A nanobody on a folate-pathway enzyme: reading an interface one mutation at a time

The target is 2-amino-4-hydroxy-6-hydroxymethyldihydropteridine pyrophosphokinase from Oceanospirillales, an enzyme of folate biosynthesis. The binder is a nanobody of 124 residues. Both chains are numbered sequentially from their first residue, so the nanobody positions do not follow an antibody numbering scheme.

Target sequence: MNYYLISLGSNINADEFLPKALNLINSDYDIISYSHVLQNPACGEYFKSPFHNQLLLLKSSQENKQLKKVFEEFEIQLGREGKSPERKYKDRTIDIDILSQAKTPLEALAIPLTEPYNQRLMNDWQLPTFS

Starting nanobody: QVQLVESVGGLVQPGDSLRLSCAASGPTFSNYLIAWFRQVPGKEREFVSHIDVIGRTKYADSVEGRFTISRDSAKRTVYLQMNTLAPEDTAAYYCAALSGYFAGLDSPEYYESWGQGTLVTVSS

Backbone model:
Amino acid sequence: MNYYLISLGSNINADEFLPKALNLINSDYDIISYSHVLQNPACGEYFKSPFHNQLLLLKSSQENKQLKKVFEEFEIQLGREGKSPERKYKDRTIDIDILSQAKTPLEALAIPLTEPYNQRLMNDWQLPTFS
Amino acid sequence: QVQLVESVGGLVQPGDSLRLSCAASGPTFSNYLIAWFRQVPGKEREFVSHIDVIGRTKYADSVEGRFTISRDSAKRTVYLQMNTLAPEDTAAYYCAALSGYFAGLDSPEYYESWGQGTLVTVSS
Repeated sequence: MNYYLISLGSNINADEFLPKALNLINSDYDIISYSHVLQNPACGEYFKSPFHNQLLLLKSSQENKQLKKVFEEFEIQLGREGKSPERKYKDRTIDIDILSQAKTPLEALAIPLTEPYNQRLMNDWQLPTFS
Repeated sequence: QVQLVESVGGLVQPGDSLRLSCAASGPTFSNYLIAWFRQVPGKEREFVSHIDVIGRTKYADSVEGRFTISRDSAKRTVYLQMNTLAPEDTAAYYCAALSGYFAGLDSPEYYESWGQGTLVTVSS
């Protein structure tokens, strides 16, 4: 059994696409917890819309390679759903990244985070006690 | 920030049922866990139930089996169906909103937005 720390990001209609990503992931995987949504203005100062970021703690028997393949399929599916007349099929309405894989929840969460928004999300995230 | 409005409560008899609704305004309803709390004057707000973004539910022990929480995304509304009401259920009922899902959600301090509250009275 593996535990995964997952990063979600969206800079286009995040109020629609973050919940849709959670629902897709929940249909196939066990979501133990997810953080609040943080708006990251540093990423959006030079773009049309700011990014919204969220962390997930996920439990699955699947290995990293299979999980990554499934998440890439979800990204493609949600990119198509977020398509507008002005946007191409490859626009990134959602990014789903695996930050960590471990055999325990605590080890999965113990990864050094380099991005300021992930550090802030982790600091504010009230995770259950693991023993 | 989401704005929340509870339906009008009421005066009911023991054993009756009542359904409360929490209507949300704003573009972000789908990003919020919605909870119900209740408060008797002179006491702290007490957790009743919550439903998260993906439909997972939790109930306080005192209401489990009698109350049911549900959400209707099309109507941007969360409902609390309260069955088998008793005088101890008399309180002001509040809905509250939070982005996220984590430990301690039975504590009111984590909730970002609150409704104005609605009174439910169960007579004896």

Everything here is computed, structures and outcomes alike: each verdict reports how a prediction model sees the interface, and nothing was measured in a lab.

In the starting model, the nanobody's three loops share one face of the enzyme. In CDR1, the Ser30 side chain hydrogen-bonds to the backbone of target Asp15, and Asn31 rests against the same residue. In CDR2, Ile54 sits among Leu22, Asn23 and Asn26 on a target helix, Val53 lies against Pro19 and bonds to Tyr34 through its backbone, Asp52 hydrogen-bonds to Tyr34, and Arg56 reaches the backbone of Ile31. In CDR3, Tyr101 pairs through its backbone with Ser33 and Tyr34 on a target strand, Ser99 meets His36 and the backbone of Val37, and Phe102, Ala103 and Tyr110 gather near Gln126. Each design below changes the best one so far, called the reference, and replaces it only if predicted to be better.

The first design carries T28S/N31Y, both in CDR1. Thr28 only grazes Asp15 on the target, while Asn31 leans on that same aspartate. Predicted affinity increases greatly, and this design becomes the reference. Ser28 still makes only glancing contact, now with Asp15 and Gln39. Tyr31 lies against Ala14, Asp15, Leu18, Val37 and His52, with side-chain hydrogen bonds to Asp15, His52 and the backbone of Ala14 and Asp15. Val53 loses Pro19 and Tyr110 loses Gln126, so the gain comes despite small losses elsewhere. A likely reason is that tyrosine offers both a large aromatic surface and a polar group, where asparagine is small.

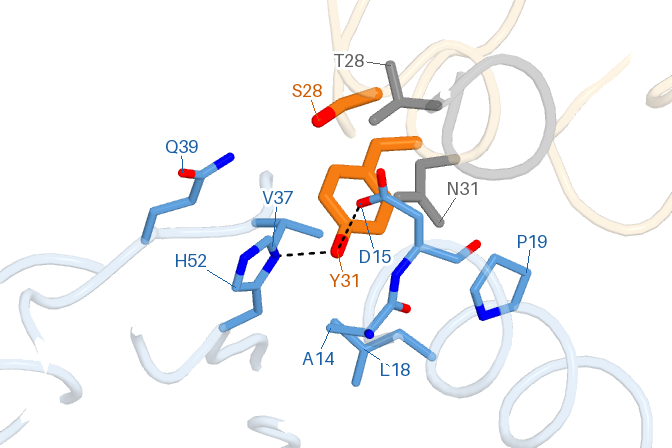
T28S/N31Y in close-up, with the old side chains in gray, the new ones in orange and target residues including Asp15, Leu18, Val37 and His52 in blue. The close-ups each come from a single predicted structure, whose polar contacts are dashed; the description keeps to bonds found in a majority of the models.

I54E changes a single CDR2 residue. Ile54 nestles against Leu22, Asn23 and Asn26 of the target. The predicted effect is strongly negative, and the reference stands. The model no longer settles on a reliable placement for the nanobody, so there are no new contacts to interpret. Glutamate probably suits this spot poorly because it puts a negative charge where a greasy side chain had been.

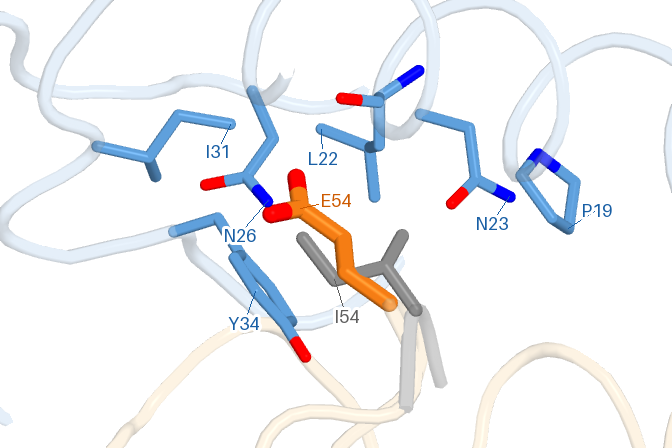
I54E, with the variant laid onto the earlier design's pose, near target residues Leu22, Asn23 and Asn26.

I54T/R56W alters two CDR2 positions together. Ile54 has the contacts just described, and the Arg56 side chain hydrogen-bonds to the backbone of target Ile31. The modelled interface deteriorates, and the reference is kept. Thr54 still touches Leu22 and Asn23 and adds a hydrogen bond to Asn26, while Trp56 lies against Asn26 but no longer bonds to Ile31. Phe102 gains Ser33 and Leu127, and Tyr110 regains Gln126. One possible cost is that threonine is smaller and more polar than isoleucine, though the pair cannot be separated.

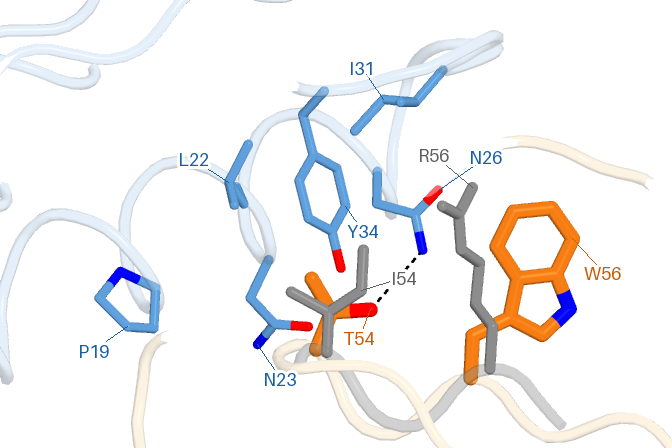
I54T/R56W in close-up, with target residues Leu22, Asn23, Asn26 and Ile31.

S30G/Y31A/F102Y trims CDR1 and adds a hydroxyl in CDR3. In the reference, Ser30 hydrogen-bonds to the backbone of Asp15, Tyr31 fills its pocket of five target residues, and Phe102 rests on Gln126 and Pro128. This combination is predicted to diminish binding severely, so it is dropped. Gly30 only brushes Asp15 and Pro19, Ala31 has no steady contact with the target, and Tyr102 now meets Trp125 and Gln126. Alanine is probably too small to replace tyrosine's surface, but three changes were made at once.

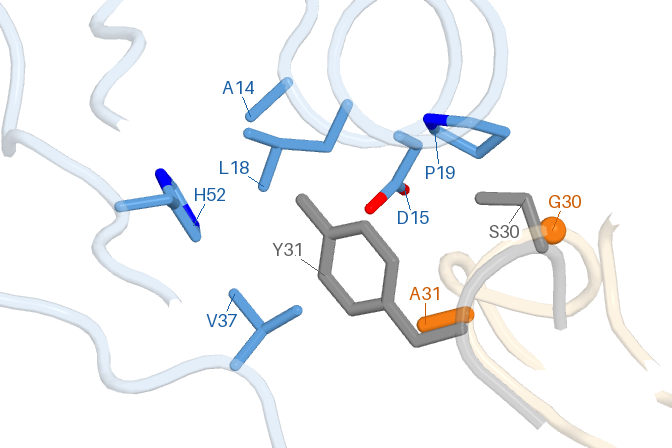
S30G and Y31A in close-up, with target residues including Asp15, Leu18, Val37 and His52.

G100I is a lone change in CDR3. Gly100 passes close to Tyr34, Ser35 and His36 on the target without gripping any of them. Predicted affinity increases, and the reference now carries Ile100. The new side chain lies against Ser35 and His36, while Phe102 gives up Gln126. The added surface is a plausible source of the gain, since no other residue was changed.

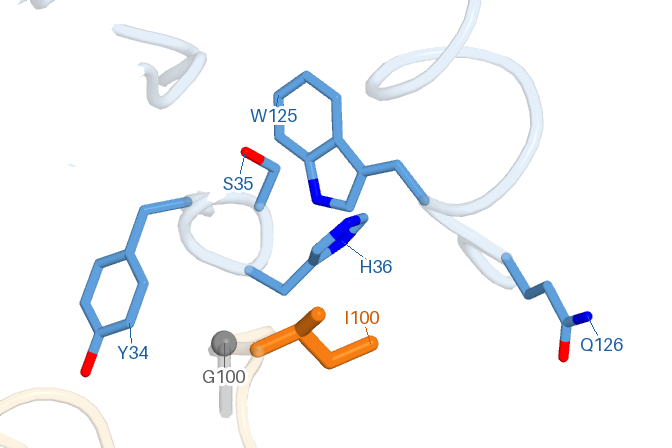
G100I in close-up, with target residues Tyr34, Ser35, His36, Trp125 and Gln126.

R56K swaps one positively charged residue for another in CDR2. Arg56 hydrogen-bonds through its side chain to the backbone of target Ile31. The mutation is predicted to be highly damaging, and the reference does not change. Lys56 merely skims Asn26 and Ile31. Because the charge is the same, positive charge alone does not seem to be enough here.

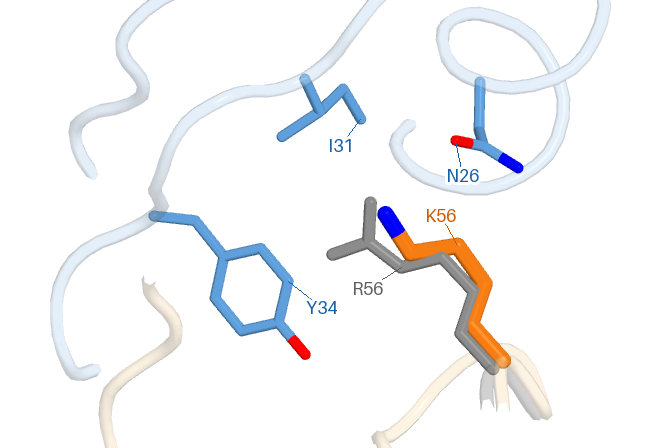
R56K in close-up, with target residues Asn26, Ile31 and Tyr34.

S99N/I100G/A103P rewrites three CDR3 positions and returns residue 100 to glycine. Ser99 rests on His36, Ile100 on Ser35 and His36, and Ala103 comes only marginally near Ile32. The set is predicted to be tolerated, with affinity essentially unchanged, so the reference keeps its own residues. Asn99 stays on His36 and adds a side-chain hydrogen bond to the backbone of Val37. Gly100 falls back to light contact, and Pro103 does little more than approach Ile32 and Pro128. Phe102 recovers Gln126, which also receives a backbone hydrogen bond from Tyr110. Gains and losses may simply offset each other.

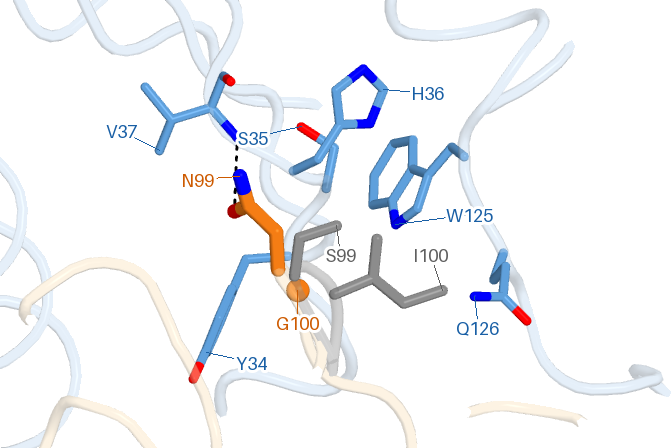
S99N and I100G in close-up, with target residues including Ser35, His36 and Val37.

Y31K/I54V/S99N touches all three loops. Tyr31 sits in its pocket with hydrogen bonds to Asp15 and His52, Ile54 occupies the Leu22, Asn23 and Asn26 site, and Ser99 meets His36. The modelled interface deteriorates badly, and the design is not adopted. No reliable placement emerges, so individual contacts cannot be compared. Lysine's charge might seem to suit Asp15, but it lacks tyrosine's aromatic ring, which may matter more. S99N was tolerated in the preceding combination, so suspicion leans towards the other two without settling on either.

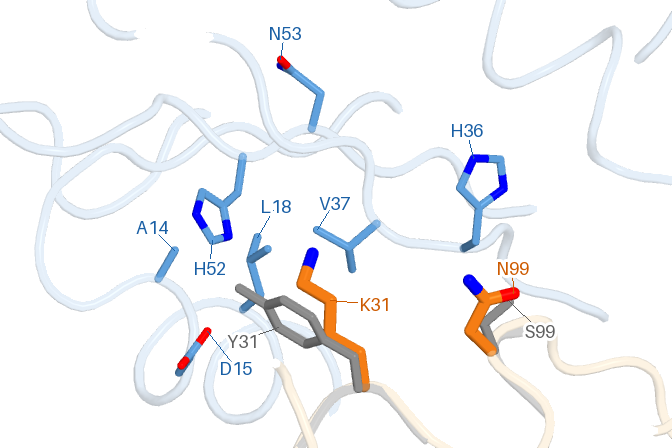
Y31K and S99N, with the variant laid onto the earlier design's pose, near target residues including Asp15, His36, Val37 and His52.

Y31F/Y101D/F102I changes three aromatic residues. Besides Tyr31 in its pocket, the reference has Tyr101 against Ile32 and Tyr34, with backbone hydrogen bonds to Ser33 and Tyr34, and Phe102 against Leu127 and Pro128. A large drop in predicted affinity follows, and the reference remains. Phe31 keeps all five packing partners but none of the hydrogen bonds. Asp101 only grazes the strand and loses its backbone bonds, and Ile102 shifts to Gln126. Asp52 gains contact with Tyr34, while Ser99 loses His36. Aspartate, small and charged, is probably a poor stand-in for Tyr101, though the blame may be shared.

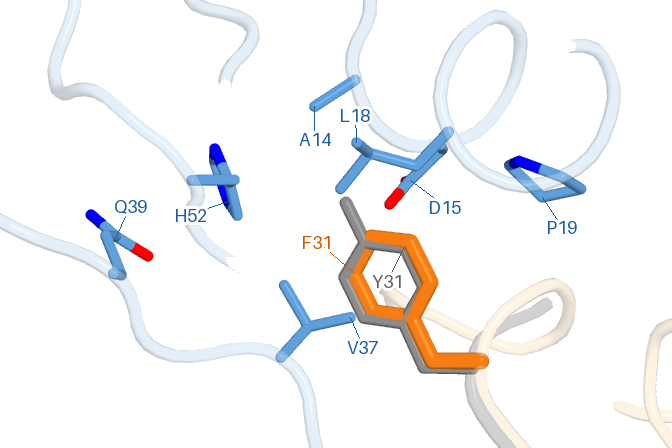
Y31F in close-up, with target residues including Ala14, Asp15, Leu18, Val37 and His52.

S30A/S99Q/I100G combines a CDR1 change with two in CDR3. Ser30 supplies a hydrogen bond to the backbone of Asp15, Ser99 touches His36, and Ile100 covers Ser35 and His36. The set is predicted to be advantageous, and the reference now has Ala30, Gln99 and Gly100. Ala30 still rests on Asp15 without the hydrogen bond. Gln99 keeps His36 and bonds through its side chain to the backbone of Val37, while Gly100 makes only slight contact. Arg56 gains a hydrogen bond to Asn26 and lies against Ile31, and Phe102 regains Gln126. Glutamine's longer polar side chain may contribute, but no single mutation can take the credit.

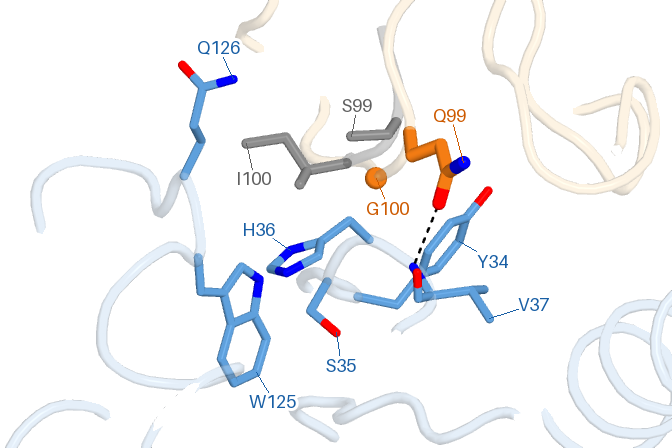
S99Q and I100G in close-up, with target residues including Ser35, His36 and Val37.

S28D/Q99L pairs a new charge in CDR1 with a greasy residue in CDR3. Ser28 just skims Asp15, and Gln99 holds His36 and the backbone of Val37. Together they are predicted to be very damaging, so the reference is unchanged. Asp28 makes no steady contact. Leu99 stays on His36 but loses the bond to Val37, and Tyr31 loses His52 altogether. Leucine's side chain cannot hydrogen-bond, which is one possible cost, but the design does not show which mutation matters more.

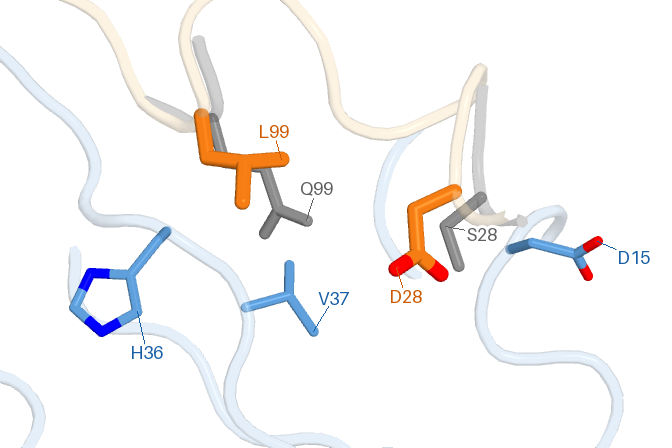
S28D/Q99L in close-up, with target residues Asp15, His36 and Val37.

Y31H/Y110R replaces two tyrosines. Tyr31 has its familiar pocket, and Tyr110 both lies against Gln126 and gives it a backbone hydrogen bond. Predicted affinity decreases, and the reference holds. His31 keeps a hydrogen bond to Asp15 and touches Leu18, Pro19 and Val37, but loses Ala14 and His52. Arg110 still engages Gln126, now through a side-chain hydrogen bond. Ala103 gains Pro128, whereas Arg56 loses its bond to Asn26, Tyr101 loses Ile32 and Phe102 loses Pro128. Histidine's smaller ring may fill the pocket less well.

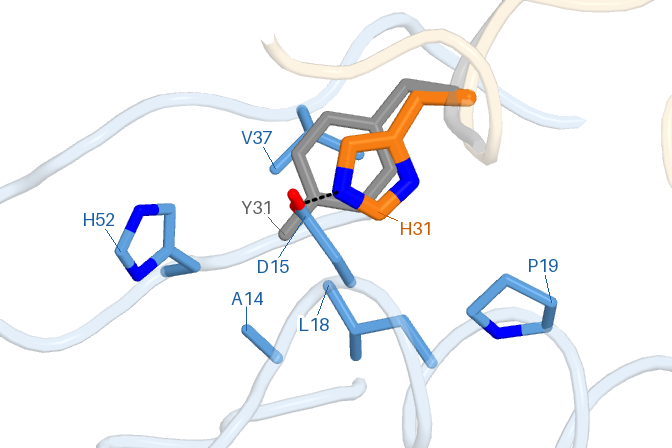
Y31H in close-up, with target residues including Asp15, Leu18, Pro19, Val37 and His52.

Y31F/R56S/L98Y spans all three loops. Tyr31 is as before, Arg56 bonds to Asn26 and the backbone of Ile31, and Leu98 comes only lightly near Gln126. The predicted effect is negative, and the design is set aside. Phe31 again keeps its packing and loses its hydrogen bonds, and Ser56 hardly meets Asn26. Tyr98 does gain contact with Gln126 and a side-chain bond to its backbone, yet Val53 and Tyr110 lose their backbone bonds and Phe102 loses Leu127. Serine is probably too short to do arginine's job, although the three effects are mixed.

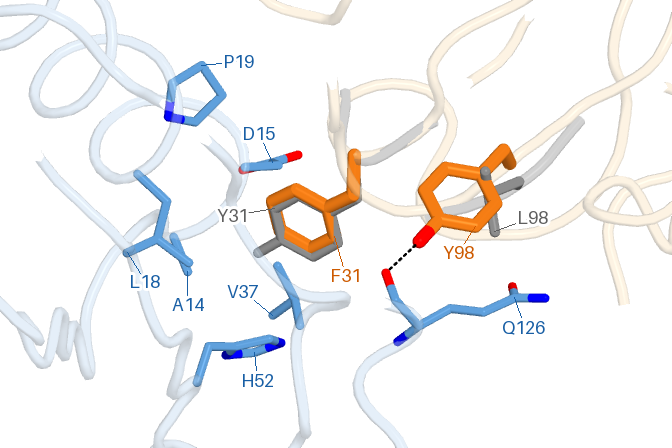
Y31F and L98Y in close-up, with target residues including Asp15, Leu18, Val37, His52 and Gln126.

D52G/L98Y removes a side chain in CDR2 and repeats the tyrosine at position 98. Asp52 hydrogen-bonds to target Tyr34, and Leu98 has only its light contact with Gln126. The pair is predicted to diminish binding sharply, and the reference stays put. The model finds no dependable placement. Glycine has no side chain with which to replace the bond to Tyr34, a plausible but unisolated cause.

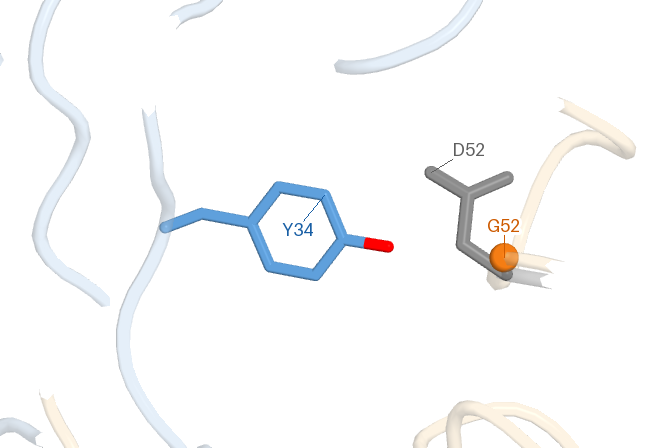
D52G, with the variant laid onto the earlier design's pose, near target residue Tyr34.

Y101W exchanges one large aromatic residue for another. Tyr101 lies against Ile32 and Tyr34 and makes backbone bonds to Ser33 and Tyr34. Predicted affinity stays about level, so the reference keeps its tyrosine. Trp101 retains those bonds and spreads over Ile31, Ile32, Ser33 and Tyr34. Phe102 gains Ser33, but Arg56 loses its contacts with Ile31. The wider aromatic surface may be offset by that loss.

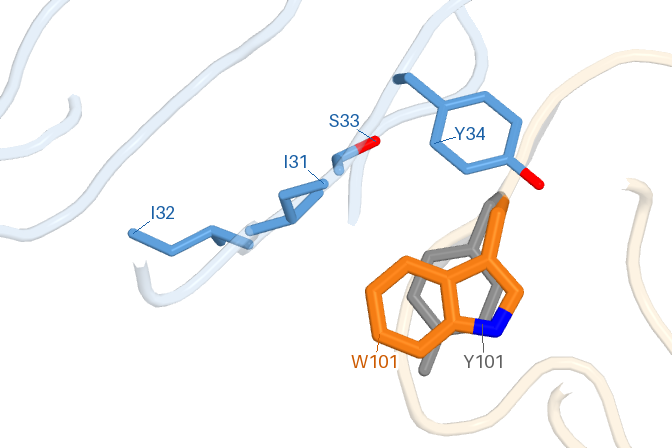
Y101W in close-up, with target residues Ile31, Ile32, Ser33 and Tyr34.

I54T/G100E/Y101L changes one CDR2 and two CDR3 residues. Ile54 sits on its helix site, Gly100 skirts Tyr34, Ser35 and His36, and Tyr101 covers Ile32 and Tyr34. The modelled interface worsens markedly, and the reference survives. Thr54 keeps its three neighbours, Glu100 gains Ser35, His36, Trp125 and Gln126, and Leu101 keeps its backbone bonds but loses Ile32. Tyr31 also gains contacts, while Val53 loses its backbone bond and Arg56 loses both Asn26 and its packing on Ile31. These contacts do not fully explain so large a drop.

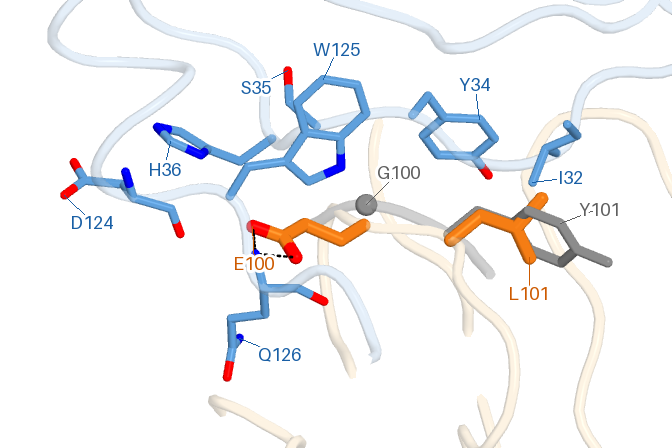
G100E/Y101L in close-up, with target residues including Ile32, Tyr34, His36, Trp125 and Gln126.

S28L/Y110F makes two positions greasier. Ser28 only glances off Asp15, and Tyr110 rests on Gln126 with a backbone bond to it. No meaningful change in affinity is predicted, and the reference is retained. Leu28 comes lightly near Gln39, and Phe110 keeps the backbone bond but not the packing. Tyrosine's hydroxyl at 110 therefore seems dispensable, at least in this pairing.

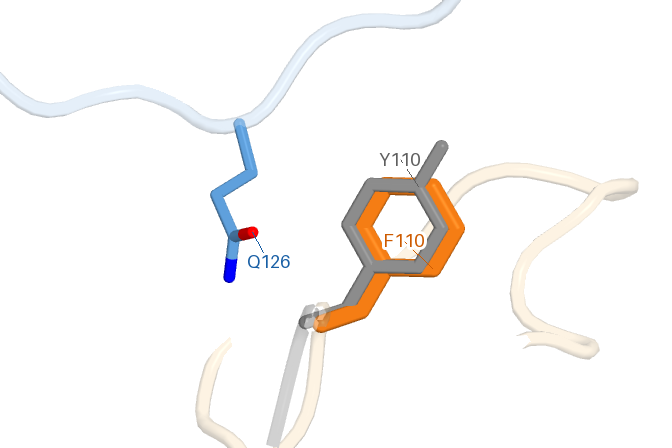
Y110F in close-up, with target residue Gln126.

V53Y/G100F/Y101V changes the centre of the interface. Val53 lies on Tyr34 and bonds to it through its backbone, Gly100 has its light contacts, and Tyr101 covers the strand. Predicted affinity falls heavily, and the reference is not replaced. No trustworthy placement appears. Valine offers much less surface than tyrosine at 101, but the two bulky additions could be equally responsible.

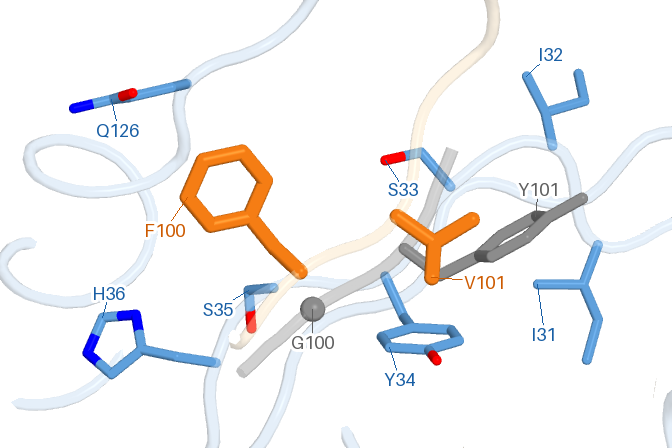
G100F/Y101V in close-up, with target residues including Ile32, Ser33, Tyr34, His36 and Gln126.

The best design overall is therefore the one from S30A/S99Q/I100G. It differs from the starting nanobody by T28S, S30A, N31Y and S99Q, with position 100 back to glycine, and its predicted affinity is far higher than the start's.

Best design: QVQLVESVGGLVQPGDSLRLSCAASGPSFAYYLIAWFRQVPGKEREFVSHIDVIGRTKYADSVEGRFTISRDSAKRTVYLQMNTLAPEDTAAYYCAALQGYFAGLDSPEYYESWGQGTLVTVSS

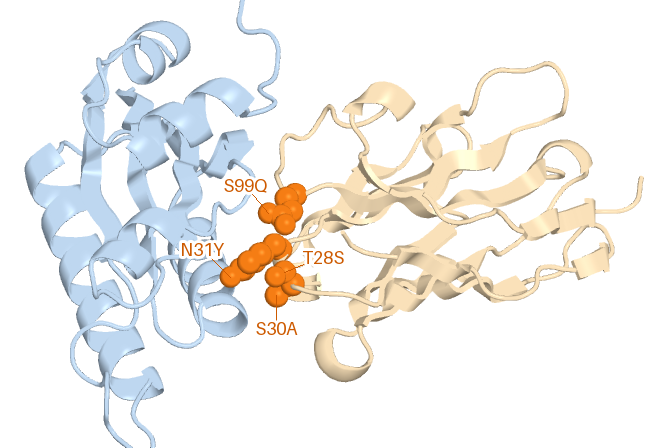
The whole final complex, with the target in pale blue, the nanobody in pale orange and the side chains that differ from the start as orange spheres.

What does this target want from a binder? The predictions favor a tyrosine at position 31, facing Ala14, Asp15, Leu18, Val37 and His52, with both an aromatic ring and hydrogen-bonding ability. Alanine, lysine, histidine and phenylalanine all appear in weaker designs, though always alongside other mutations. At 54, facing Leu22, Asn23 and Asn26, they favor isoleucine: glutamate is damaging on its own, and threonine and valine occur only in losing combinations. Arginine is favored at 56, since even lysine alone is costly, although the tolerated Y101W shows that its contacts with Ile31 can be lost without a net penalty.

Position 101 favors a large aromatic residue along the strand. Tryptophan does as well as tyrosine, while aspartate, leucine and valine appear only in weaker sets. Keeping Asp52 opposite Tyr34 looks prudent, though its one replacement was not tested alone. At 99, a polar side chain able to reach the backbone of Val37 fits the better designs, and leucine is a doubtful choice. Position 100 is less settled: isoleucine helped in one setting, yet glycine is in the best design, and glutamate and phenylalanine came with large losses in mixed sets. Positions 28 and 110 look more forgiving of greasy residues, but aspartate at 28 and arginine at 110 both sit in weaker pairs. Above all, the predictions advise against placing a negative charge at 54 or giving up the arginine at 56, the two clearest warnings because each was tested alone.